Student: How does a nanobody grip a helical surface crowded with charged side chains, with only small nonpolar patches between them?

Tutor: It has to pair or accommodate the charges while covering what nonpolar surface there is. Our target is large ribosomal subunit protein uL29 from Myxococcia. The structures and effects we discuss come from a prediction model and may not reflect real binding.

Student: Numbering runs sequentially along each chain, without an antibody scheme.

The target: MIAKELRTKDDKELNVLLAEARSKLFDHKIKNGIHQLVDVSQIRKTRREIARIETILRSREIAKASQAEQE

The starting nanobody: QVQLVESGGGLVQAGGSLRLSCAASGSISLIVKMGWYRQAPGKQRELVAVIYSSGSTSYADSVEGRSTISSDNAKNTVYLQLSSLKPEDTAVYYCNAQLLRNVRNFQPENYWGQGTQVTVSS

Computed backbone of the complex, before any changes:
């Protein structure tokens, strides 16, 4: 999912998508024989999606903290 | 904490169908995904199907086209419909739920049911 599309989602939706992406990456790292790693490019795509979501969420968190200090 | 209650397993003839159900109860925080794994004797546990809270699904190649995972979010329940069952599908099927207490800190809590036996006779 591209950054433009991600920015249309609220924090709750982004946290759900972030958890989903992290869960997929976690499963790729498991070495217990149920690991179904298909493609290194999928790992990289998942990491990039995580980074995009984290950036958006971090920017929103900073904005919320700045507003709370002004109040 | 969280309890998973499975139902719907049993003995079925090859070519038949089953629907497995799994209901989550207790202190339900954010459910990341719910799904089904299976383990046949002498084999490693394998993923069968998973549904994420976003609605996204994923299936093992071995059951793709023969299975449908769905959820009832109001009841915190996941269903797995298996059709065209084969003897190779014989296994203990485990429900799994992955939850987060804090959405900003990825520390997943995985809960497992006790398993339900599915036996497919030829």
């Amino acid at each position: 999912m591209i950054a433009k599309e991600l920015r249309t989602k609220d924090d709750k939706e982004l946290n759900v998508l972030l958890a989903e992406a992290r869960s997929k990456l976690f499963d790729h790292k498991i070495k217990n024989g149920i690991h179904q790693l298909v493609d290194v490019s999928q790992i990289r795509k998942t990491r990039r999606e995580i980074a995009r979501i984290e950036t958006i969420l971090r920017s929103r968190e900073i904005a919320k903290a700045s507003q709370a200090e002004q109040e | 904490q969280v309890q998973l209650v499975e139902s719907g397993g049993g003995l079925v003839q090859a070519g038949g169908s089953l629907r497995l159900s799994c209901a989550a109860s207790g202190s339900i925080s954010l459910i990341v995904k719910m799904g089904w794994y299976r383990q046949a004797p002498g084999k490693q546990r394998e993923l069968v199907a998973v549904i994420y809270s976003s609605g996204s699904t994923s299936y093992a190649d071995s059951v793709e086209g023969r299975s449908t995972i769905s959820s009832d979010n109001a009841k915190n329940t996941v269903y797995l419909q298996l059709s065209s069952l084969k003897p190779e599908d014989t296994a203990v099927y485990y429900c799994n739920a992955q939850l987060l207490r804090n959405v900003r800190n990825f520390q997943p809590e995985n809960y497992w049911g006790q398993g339900t036996q599915v036996t497919v006779s030829s």

Where does it sit?

Tutor: Mainly along one target helix. The binder's Lys33 in CDR1 forms a salt bridge with target Asp27, while its Tyr52 and Ser54 in CDR2 meet target Glu20. Each step edits the binder and is compared with the reference, the best design so far.

Student: Does binding get worse or better with phenylalanine 106 to arginine?

Tutor: Most likely neither, by the prediction. This CDR3 ring lies against target Ala19, Arg22, Ser23 and Phe26. Arginine loses that packing and brings its positive charge near Arg22. However, the pose shifts and adds contacts, including binder Leu30 with target Lys12 and binder Ser58 with target Lys31, which may compensate. The reference stays.

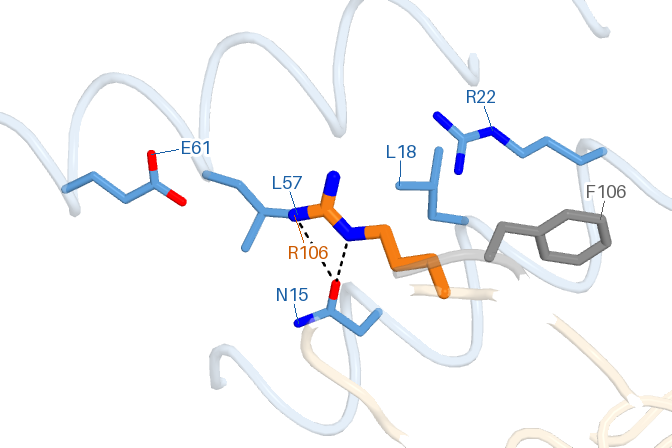
Phenylalanine 106 to arginine near target Asn15, Leu18 and Arg22, with the old binder laid onto the new pose, the old side chain gray, the new one orange and target residues blue. The close-ups each come from a single predicted structure, whose polar contacts are dashed; only those that persist from model to model count as bonds in the text.

Student: Is binding preserved with tyrosine 52 to proline plus valine 103 to alanine?

Tutor: No, it's predicted to be greatly reduced, and the model cannot place the binder reliably. Tyr52 rests on target Glu20 and Lys24, and Val103 in CDR3 on target Asn15. Both edits remove packing surface, and proline also constrains the backbone, but we can't divide the blame. Neither is kept.

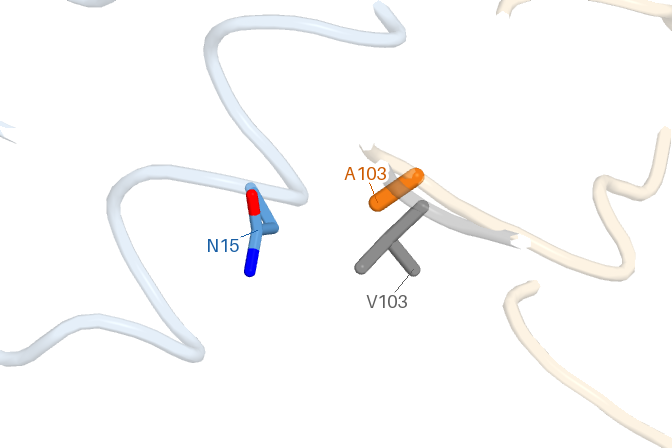
Valine 103 to alanine beside target Asn15.

Student: Is complex formation favoured or disfavoured by tyrosine 52 to phenylalanine?

Tutor: Neither; it's computed to be about the same. The ring still lies on target Glu20 and Lys24, and binder Pro108 picks up target Phe26. The hydroxyl seems dispensable here, but with no clear gain, the reference keeps tyrosine.

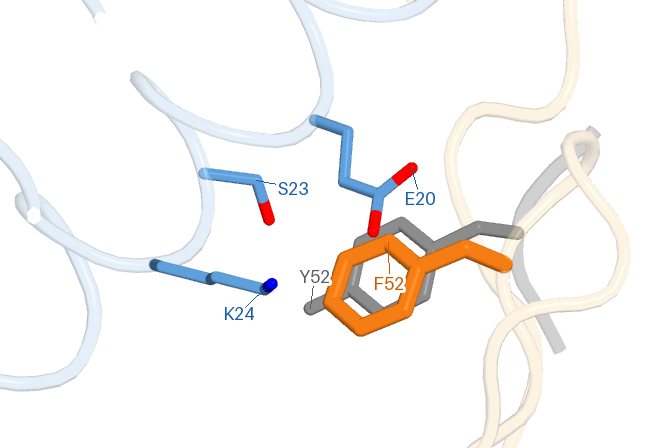
Tyrosine 52 to phenylalanine with target Glu20, Ser23 and Lys24.

Student: Is tyrosine 52 to aspartate likely to hurt the interaction?

Tutor: Yes, it's expected to hurt badly, leaving no dependable pose. You might imagine aspartate pairing with target Lys24, but Glu20 is there too. A short acid probably risks repulsion while failing to cover the carbon stems of those side chains as a ring does. We discard it.

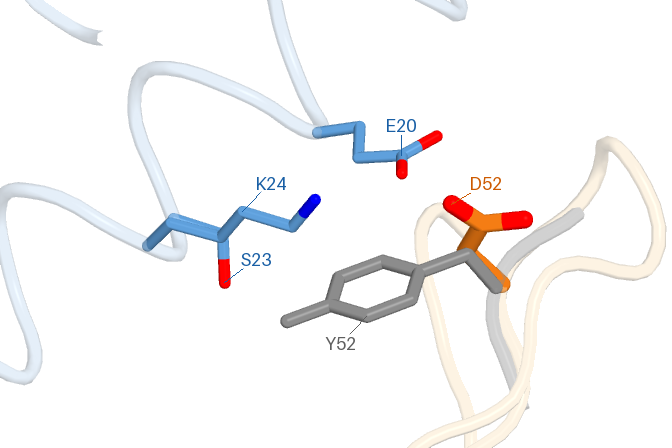
Tyrosine 52 to aspartate, laid onto the earlier pose, with target Glu20, Ser23 and Lys24.

Student: Tyrosine 52 to arginine with serine 53 to lysine: keep or toss?

Tutor: Toss; predicted binding worsens sharply, and the placement is uncertain. The ring on target Glu20 and Lys24 goes, and Ser53, which only grazes target Val16, becomes long and charged. Positive charges near Glu20 evidently aren't enough, though either edit could be responsible.

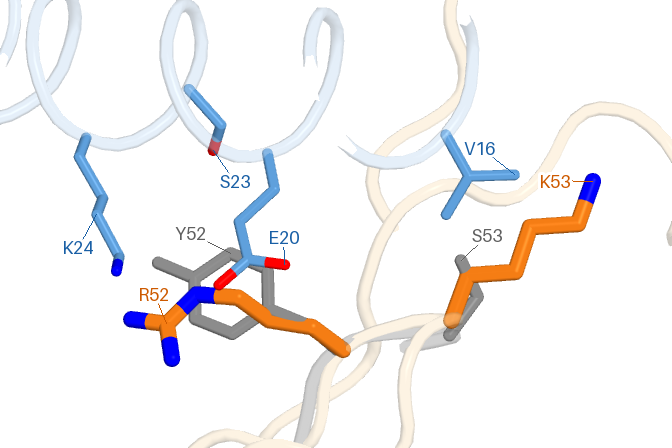
Tyrosine 52 to arginine and serine 53 to lysine, laid onto the earlier pose, with target Val16, Glu20, Ser23 and Lys24.

Student: Does binding get worse or better with tyrosine 52 to glutamine and leucine 100 to valine?

Tutor: Worse, the model suggests, and it offers no trustworthy pose. Glutamine avoids a charge but lacks the broad ring that covers target Glu20 and Lys24. Valine shortens a CDR3 residue that just brushes target Ala19. This pair can't separate the two effects, and both edits are dropped.

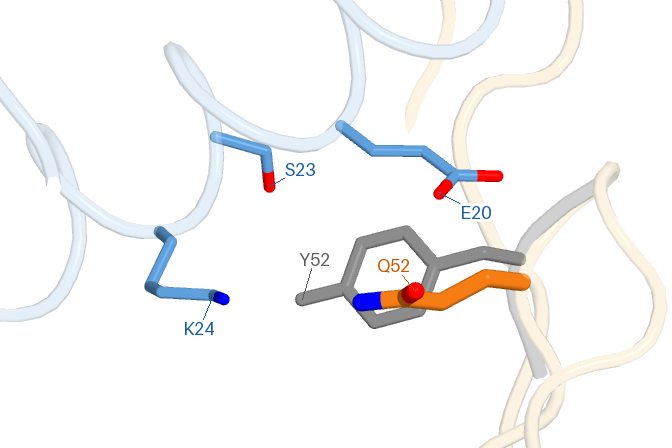
Tyrosine 52 to glutamine with target Glu20, Ser23 and Lys24.

Student: Is binding preserved with serine 53 to tyrosine?

Tutor: Preserved and improved, in the prediction. Where serine hardly reaches target Val16, tyrosine spreads over Glu13, Val16 and Leu17, and its backbone hydrogen-bonds to Glu20. Covering that nonpolar patch plausibly drives the gain. The pose also shifts, with binder Lys33 settling against target Ser23 and binder Ser56 bonding to target Lys24. This becomes the reference.

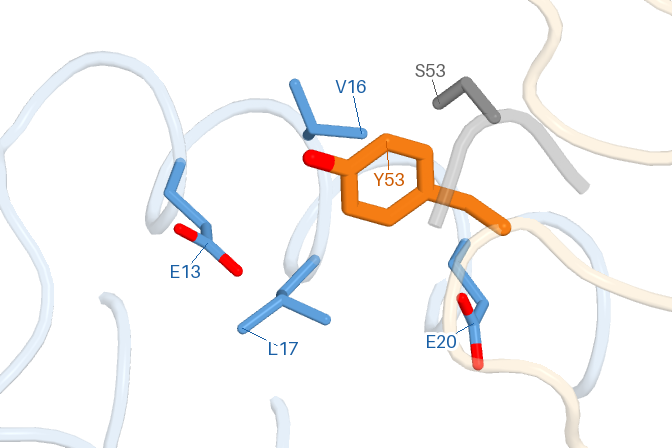
Serine 53 to tyrosine with target Glu13, Val16, Leu17 and Glu20.

Student: Is complex formation favoured or disfavoured by arginine 104 to glycine with phenylalanine 106 to proline?

Tutor: Favoured, as modelled, although the contacts don't explain it. Neither arginine nor glycine at 104 touches the target steadily. Proline gives up the contacts of Phe106 with target Ala19 and Arg22, and binder Leu100 loses its packing on Ala19. Perhaps CDR3 adopts a more comfortable shape. Both edits enter the reference, with neither credited alone.

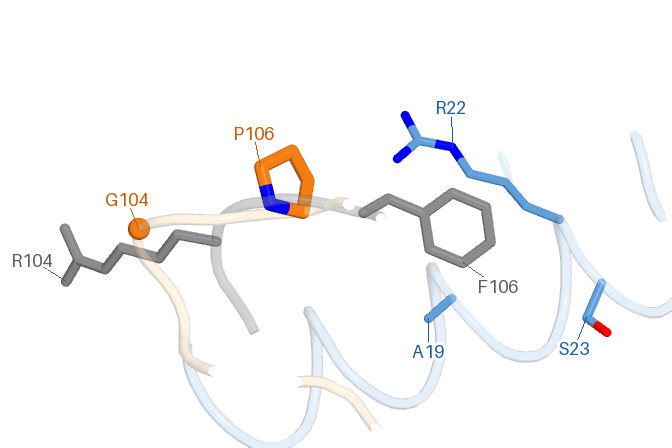
Arginine 104 to glycine and phenylalanine 106 to proline, with target Ala19, Arg22 and Ser23.

Student: Is serine 54 to leucine likely to hurt the interaction?

Tutor: Yes, severely in the prediction, with no reliable pose left. Ser54 holds target Glu20 through both its backbone and its hydroxyl. Leucine cannot make the side-chain hydrogen bond, and its bulk may crowd the carboxylate. Serine stays.

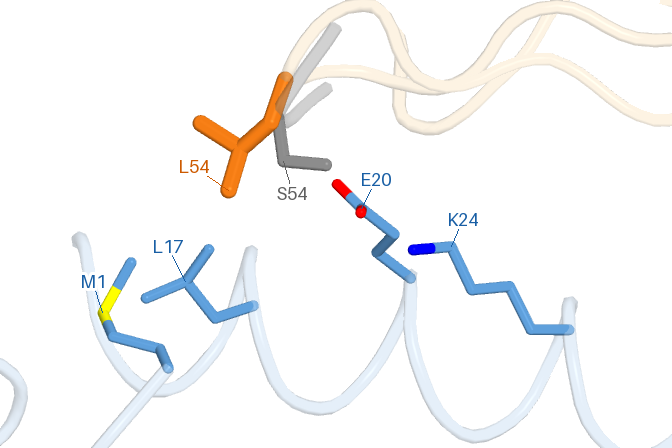
Serine 54 to leucine with target Leu17, Glu20 and Lys24.

Student: Serine 56 to alanine: keep or toss?

Tutor: Either; computed binding is essentially unaffected. This CDR2 serine hydrogen-bonds to target Lys24, whereas alanine only skims Glu20 and Lys24. Water may readily replace a bond to such a flexible lysine, making it cheap to lose. The reference is unchanged.

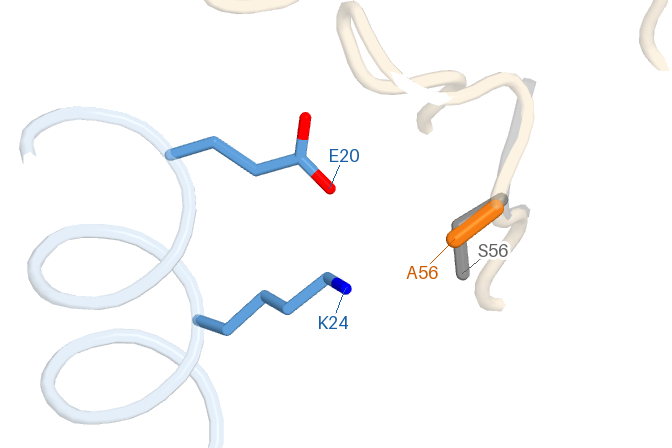
Serine 56 to alanine with target Glu20 and Lys24.

Student: Does binding get worse or better with tyrosine 53 to alanine and valine 103 to proline?

Tutor: Worse, according to the model. In this reference, Tyr53 hydrogen-bonds to target Glu13 besides covering Glu13, Val16 and Leu17. Alanine keeps only faint contact with Val16 and Glu20. Position 103 trades packing on target Lys12 for a backbone bond to Asn15, and binder Leu100 regains target Ala19. Those gains apparently fall short, so the pair is dropped.

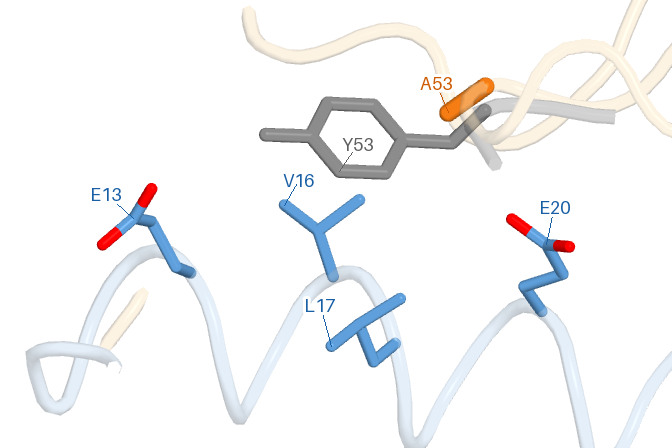
Tyrosine 53 to alanine, from the double edit, with target Glu13, Val16, Leu17 and Glu20.

Student: Is binding preserved with tyrosine 53 to alanine alone?

Tutor: No, predicted binding is reduced. The backbone bond to target Glu20 survives and binder Leu100 again reaches target Ala19, but the ring's packing and its bond to Glu13 disappear. That isolates the tyrosine side chain as a contributor, and it stays.

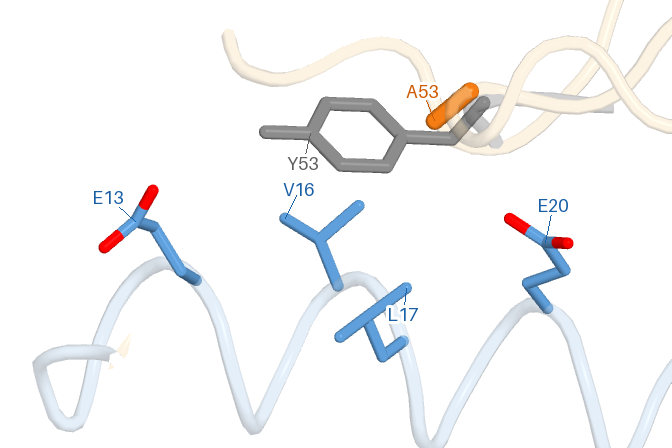
Tyrosine 53 to alanine alone, with target Glu13, Val16, Leu17 and Glu20.

Student: Is complex formation favoured or disfavoured by lysine 33 to phenylalanine?

Tutor: Neither, as far as the model can tell. Phenylalanine keeps the packing on target Ser23 but loses the hydrogen bond to it and the salt bridge with Asp27. A bond from binder Tyr52 to Asp27 goes too, while binder Pro106 gains target Asn15. The salt bridge therefore looks replaceable, though the reference retains lysine.

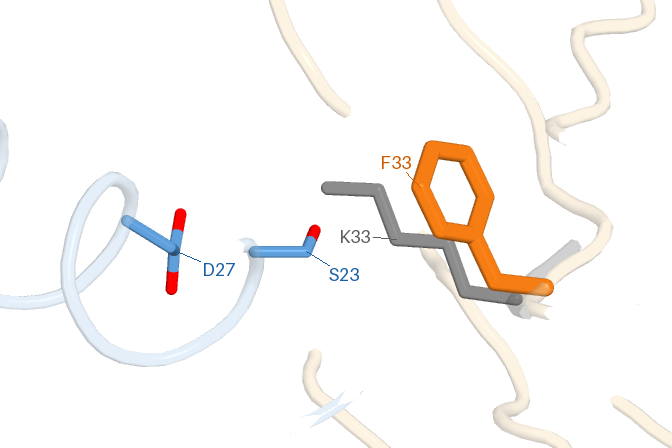
Lysine 33 to phenylalanine with target Ser23 and Asp27.

Student: Is tyrosine 52 to glutamine, on its own, likely to hurt the interaction?

Tutor: Yes, a large loss is predicted, and no convincing pose emerges. Here Tyr52 both covers target Glu20 and Lys24 and bonds to Asp27. Glutamine can form hydrogen bonds, yet only phenylalanine has been tolerated as a replacement, which points to the aromatic ring. Tyrosine remains.

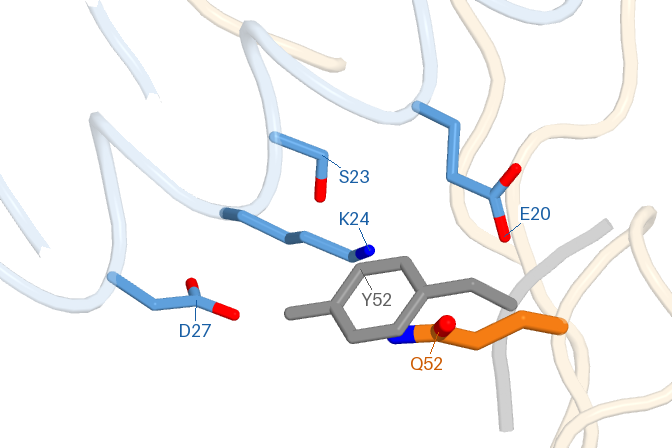
Tyrosine 52 to glutamine with target Glu20, Ser23, Lys24 and Asp27.

Student: Lysine 33 to proline: keep or toss?

Tutor: Toss; modelled binding worsens greatly, and the binder has no settled placement. Losing the bonds to target Ser23 and Asp27 can't be the whole reason, since phenylalanine loses them too. Proline probably distorts the backbone at the end of CDR1, or is too short to rest on Ser23.

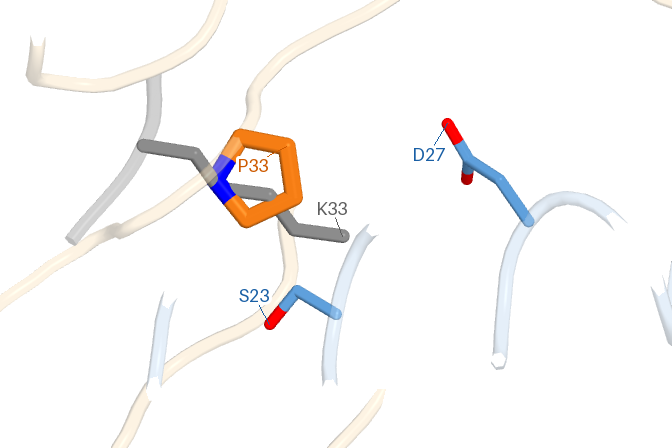
Lysine 33 to proline with target Ser23 and Asp27.

Student: Does binding get worse or better with serine 58 to leucine?

Tutor: Better, the prediction says. This CDR2 position exchanges a hydrogen bond to target Lys31 for packing against Asp27, His28 and Lys31. Even charged residues offer carbon surface for a leucine to cover. The binder's framework joins in, with Leu47 against target Asp27 and Asp61 forming a salt bridge with Lys31, and binder Ser56 adds a bond to target Glu20. The broader interface likely explains the gain, and this is the new reference.

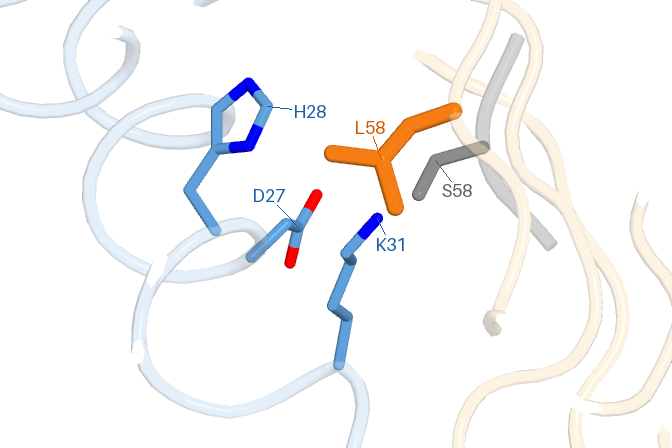
Serine 58 to leucine with target Asp27, His28 and Lys31.

Student: Is binding preserved with asparagine 105 to serine?

Tutor: Yes, it's expected to be essentially preserved. Neither side chain at this CDR3 position makes lasting contact with the target, so there seems little to gain or lose. The reference keeps asparagine.

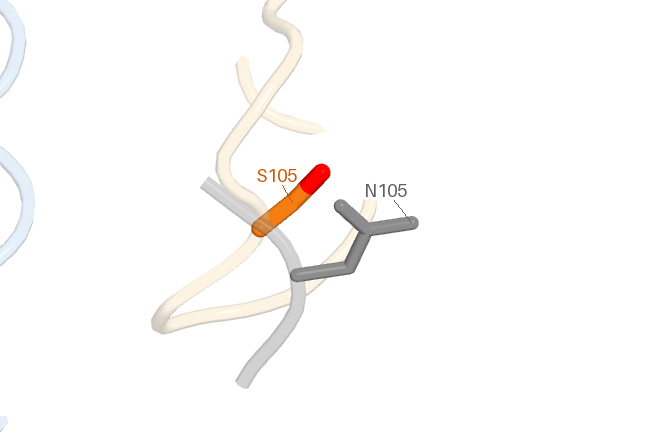
Asparagine 105 to serine, with no target residue close enough to be drawn.

Student: Is complex formation favoured or disfavoured by tyrosine 53 to leucine?

Tutor: Strongly disfavoured, as computed. Leucine scarcely touches target Val16 and Glu20, losing the packing on Glu13, Val16 and Leu17 and the bonds to Glu13 and Glu20. Binder Leu30, Lys33 and Ser56 each lose a contact, and new ones from binder Tyr37, Tyr52 and Val103 don't compensate. Being nonpolar seems insufficient without tyrosine's reach, flat shape or hydroxyl. We discard it.

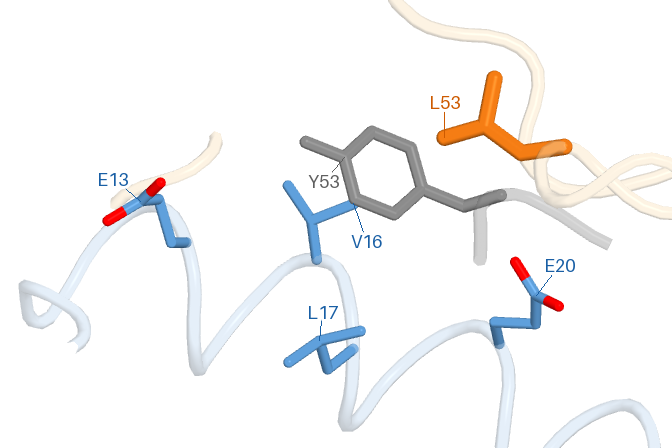
Tyrosine 53 to leucine with target Glu13, Val16, Leu17 and Glu20.

Student: Which design comes out best overall?

Tutor: The one carrying serine 53 to tyrosine, serine 58 to leucine, arginine 104 to glycine and phenylalanine 106 to proline. It is predicted to bind far better than the start, with a confidently modelled interface.

Its sequence: QVQLVESGGGLVQAGGSLRLSCAASGSISLIVKMGWYRQAPGKQRELVAVIYYSGSTLYADSVEGRSTISSDNAKNTVYLQLSSLKPEDTAVYYCNAQLLRNVGNPQPENYWGQGTQVTVSS

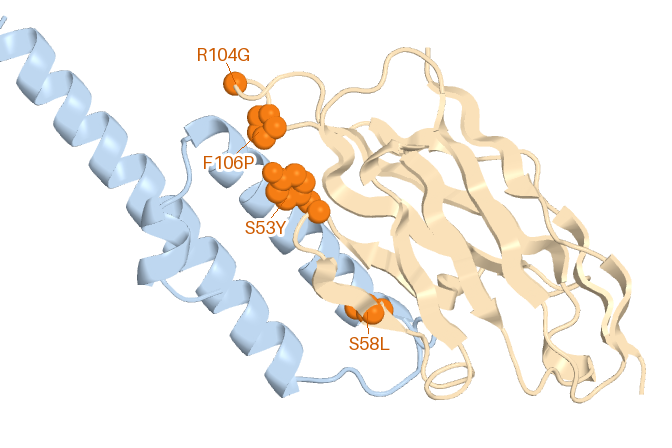
The whole final complex, with the target pale blue, the binder pale orange and side chains that differ from the start as orange spheres.

Student: So what does this target want from a binder?

Tutor: The predictions favour an interface carried by CDR2. They call for an aromatic ring at binder position 52 over target Glu20 and Lys24, and tyrosine at 53 across target Glu13, Val16 and Leu17. They favour a small hydrogen-bonding serine at 54 for target Glu20, and leucine at 58 against target Asp27, His28 and Lys31, supported by the binder's Leu47 and Asp61.

There is more freedom at binder position 33, where lysine or phenylalanine serves, and at 56 and 105. Glycine 104 and proline 106 are favoured as a pair, for unclear reasons. The predictions argue against replacing the ring at 52 with a charged or flexible polar side chain, putting alanine or leucine at 53, putting leucine at 54, or introducing proline at 33.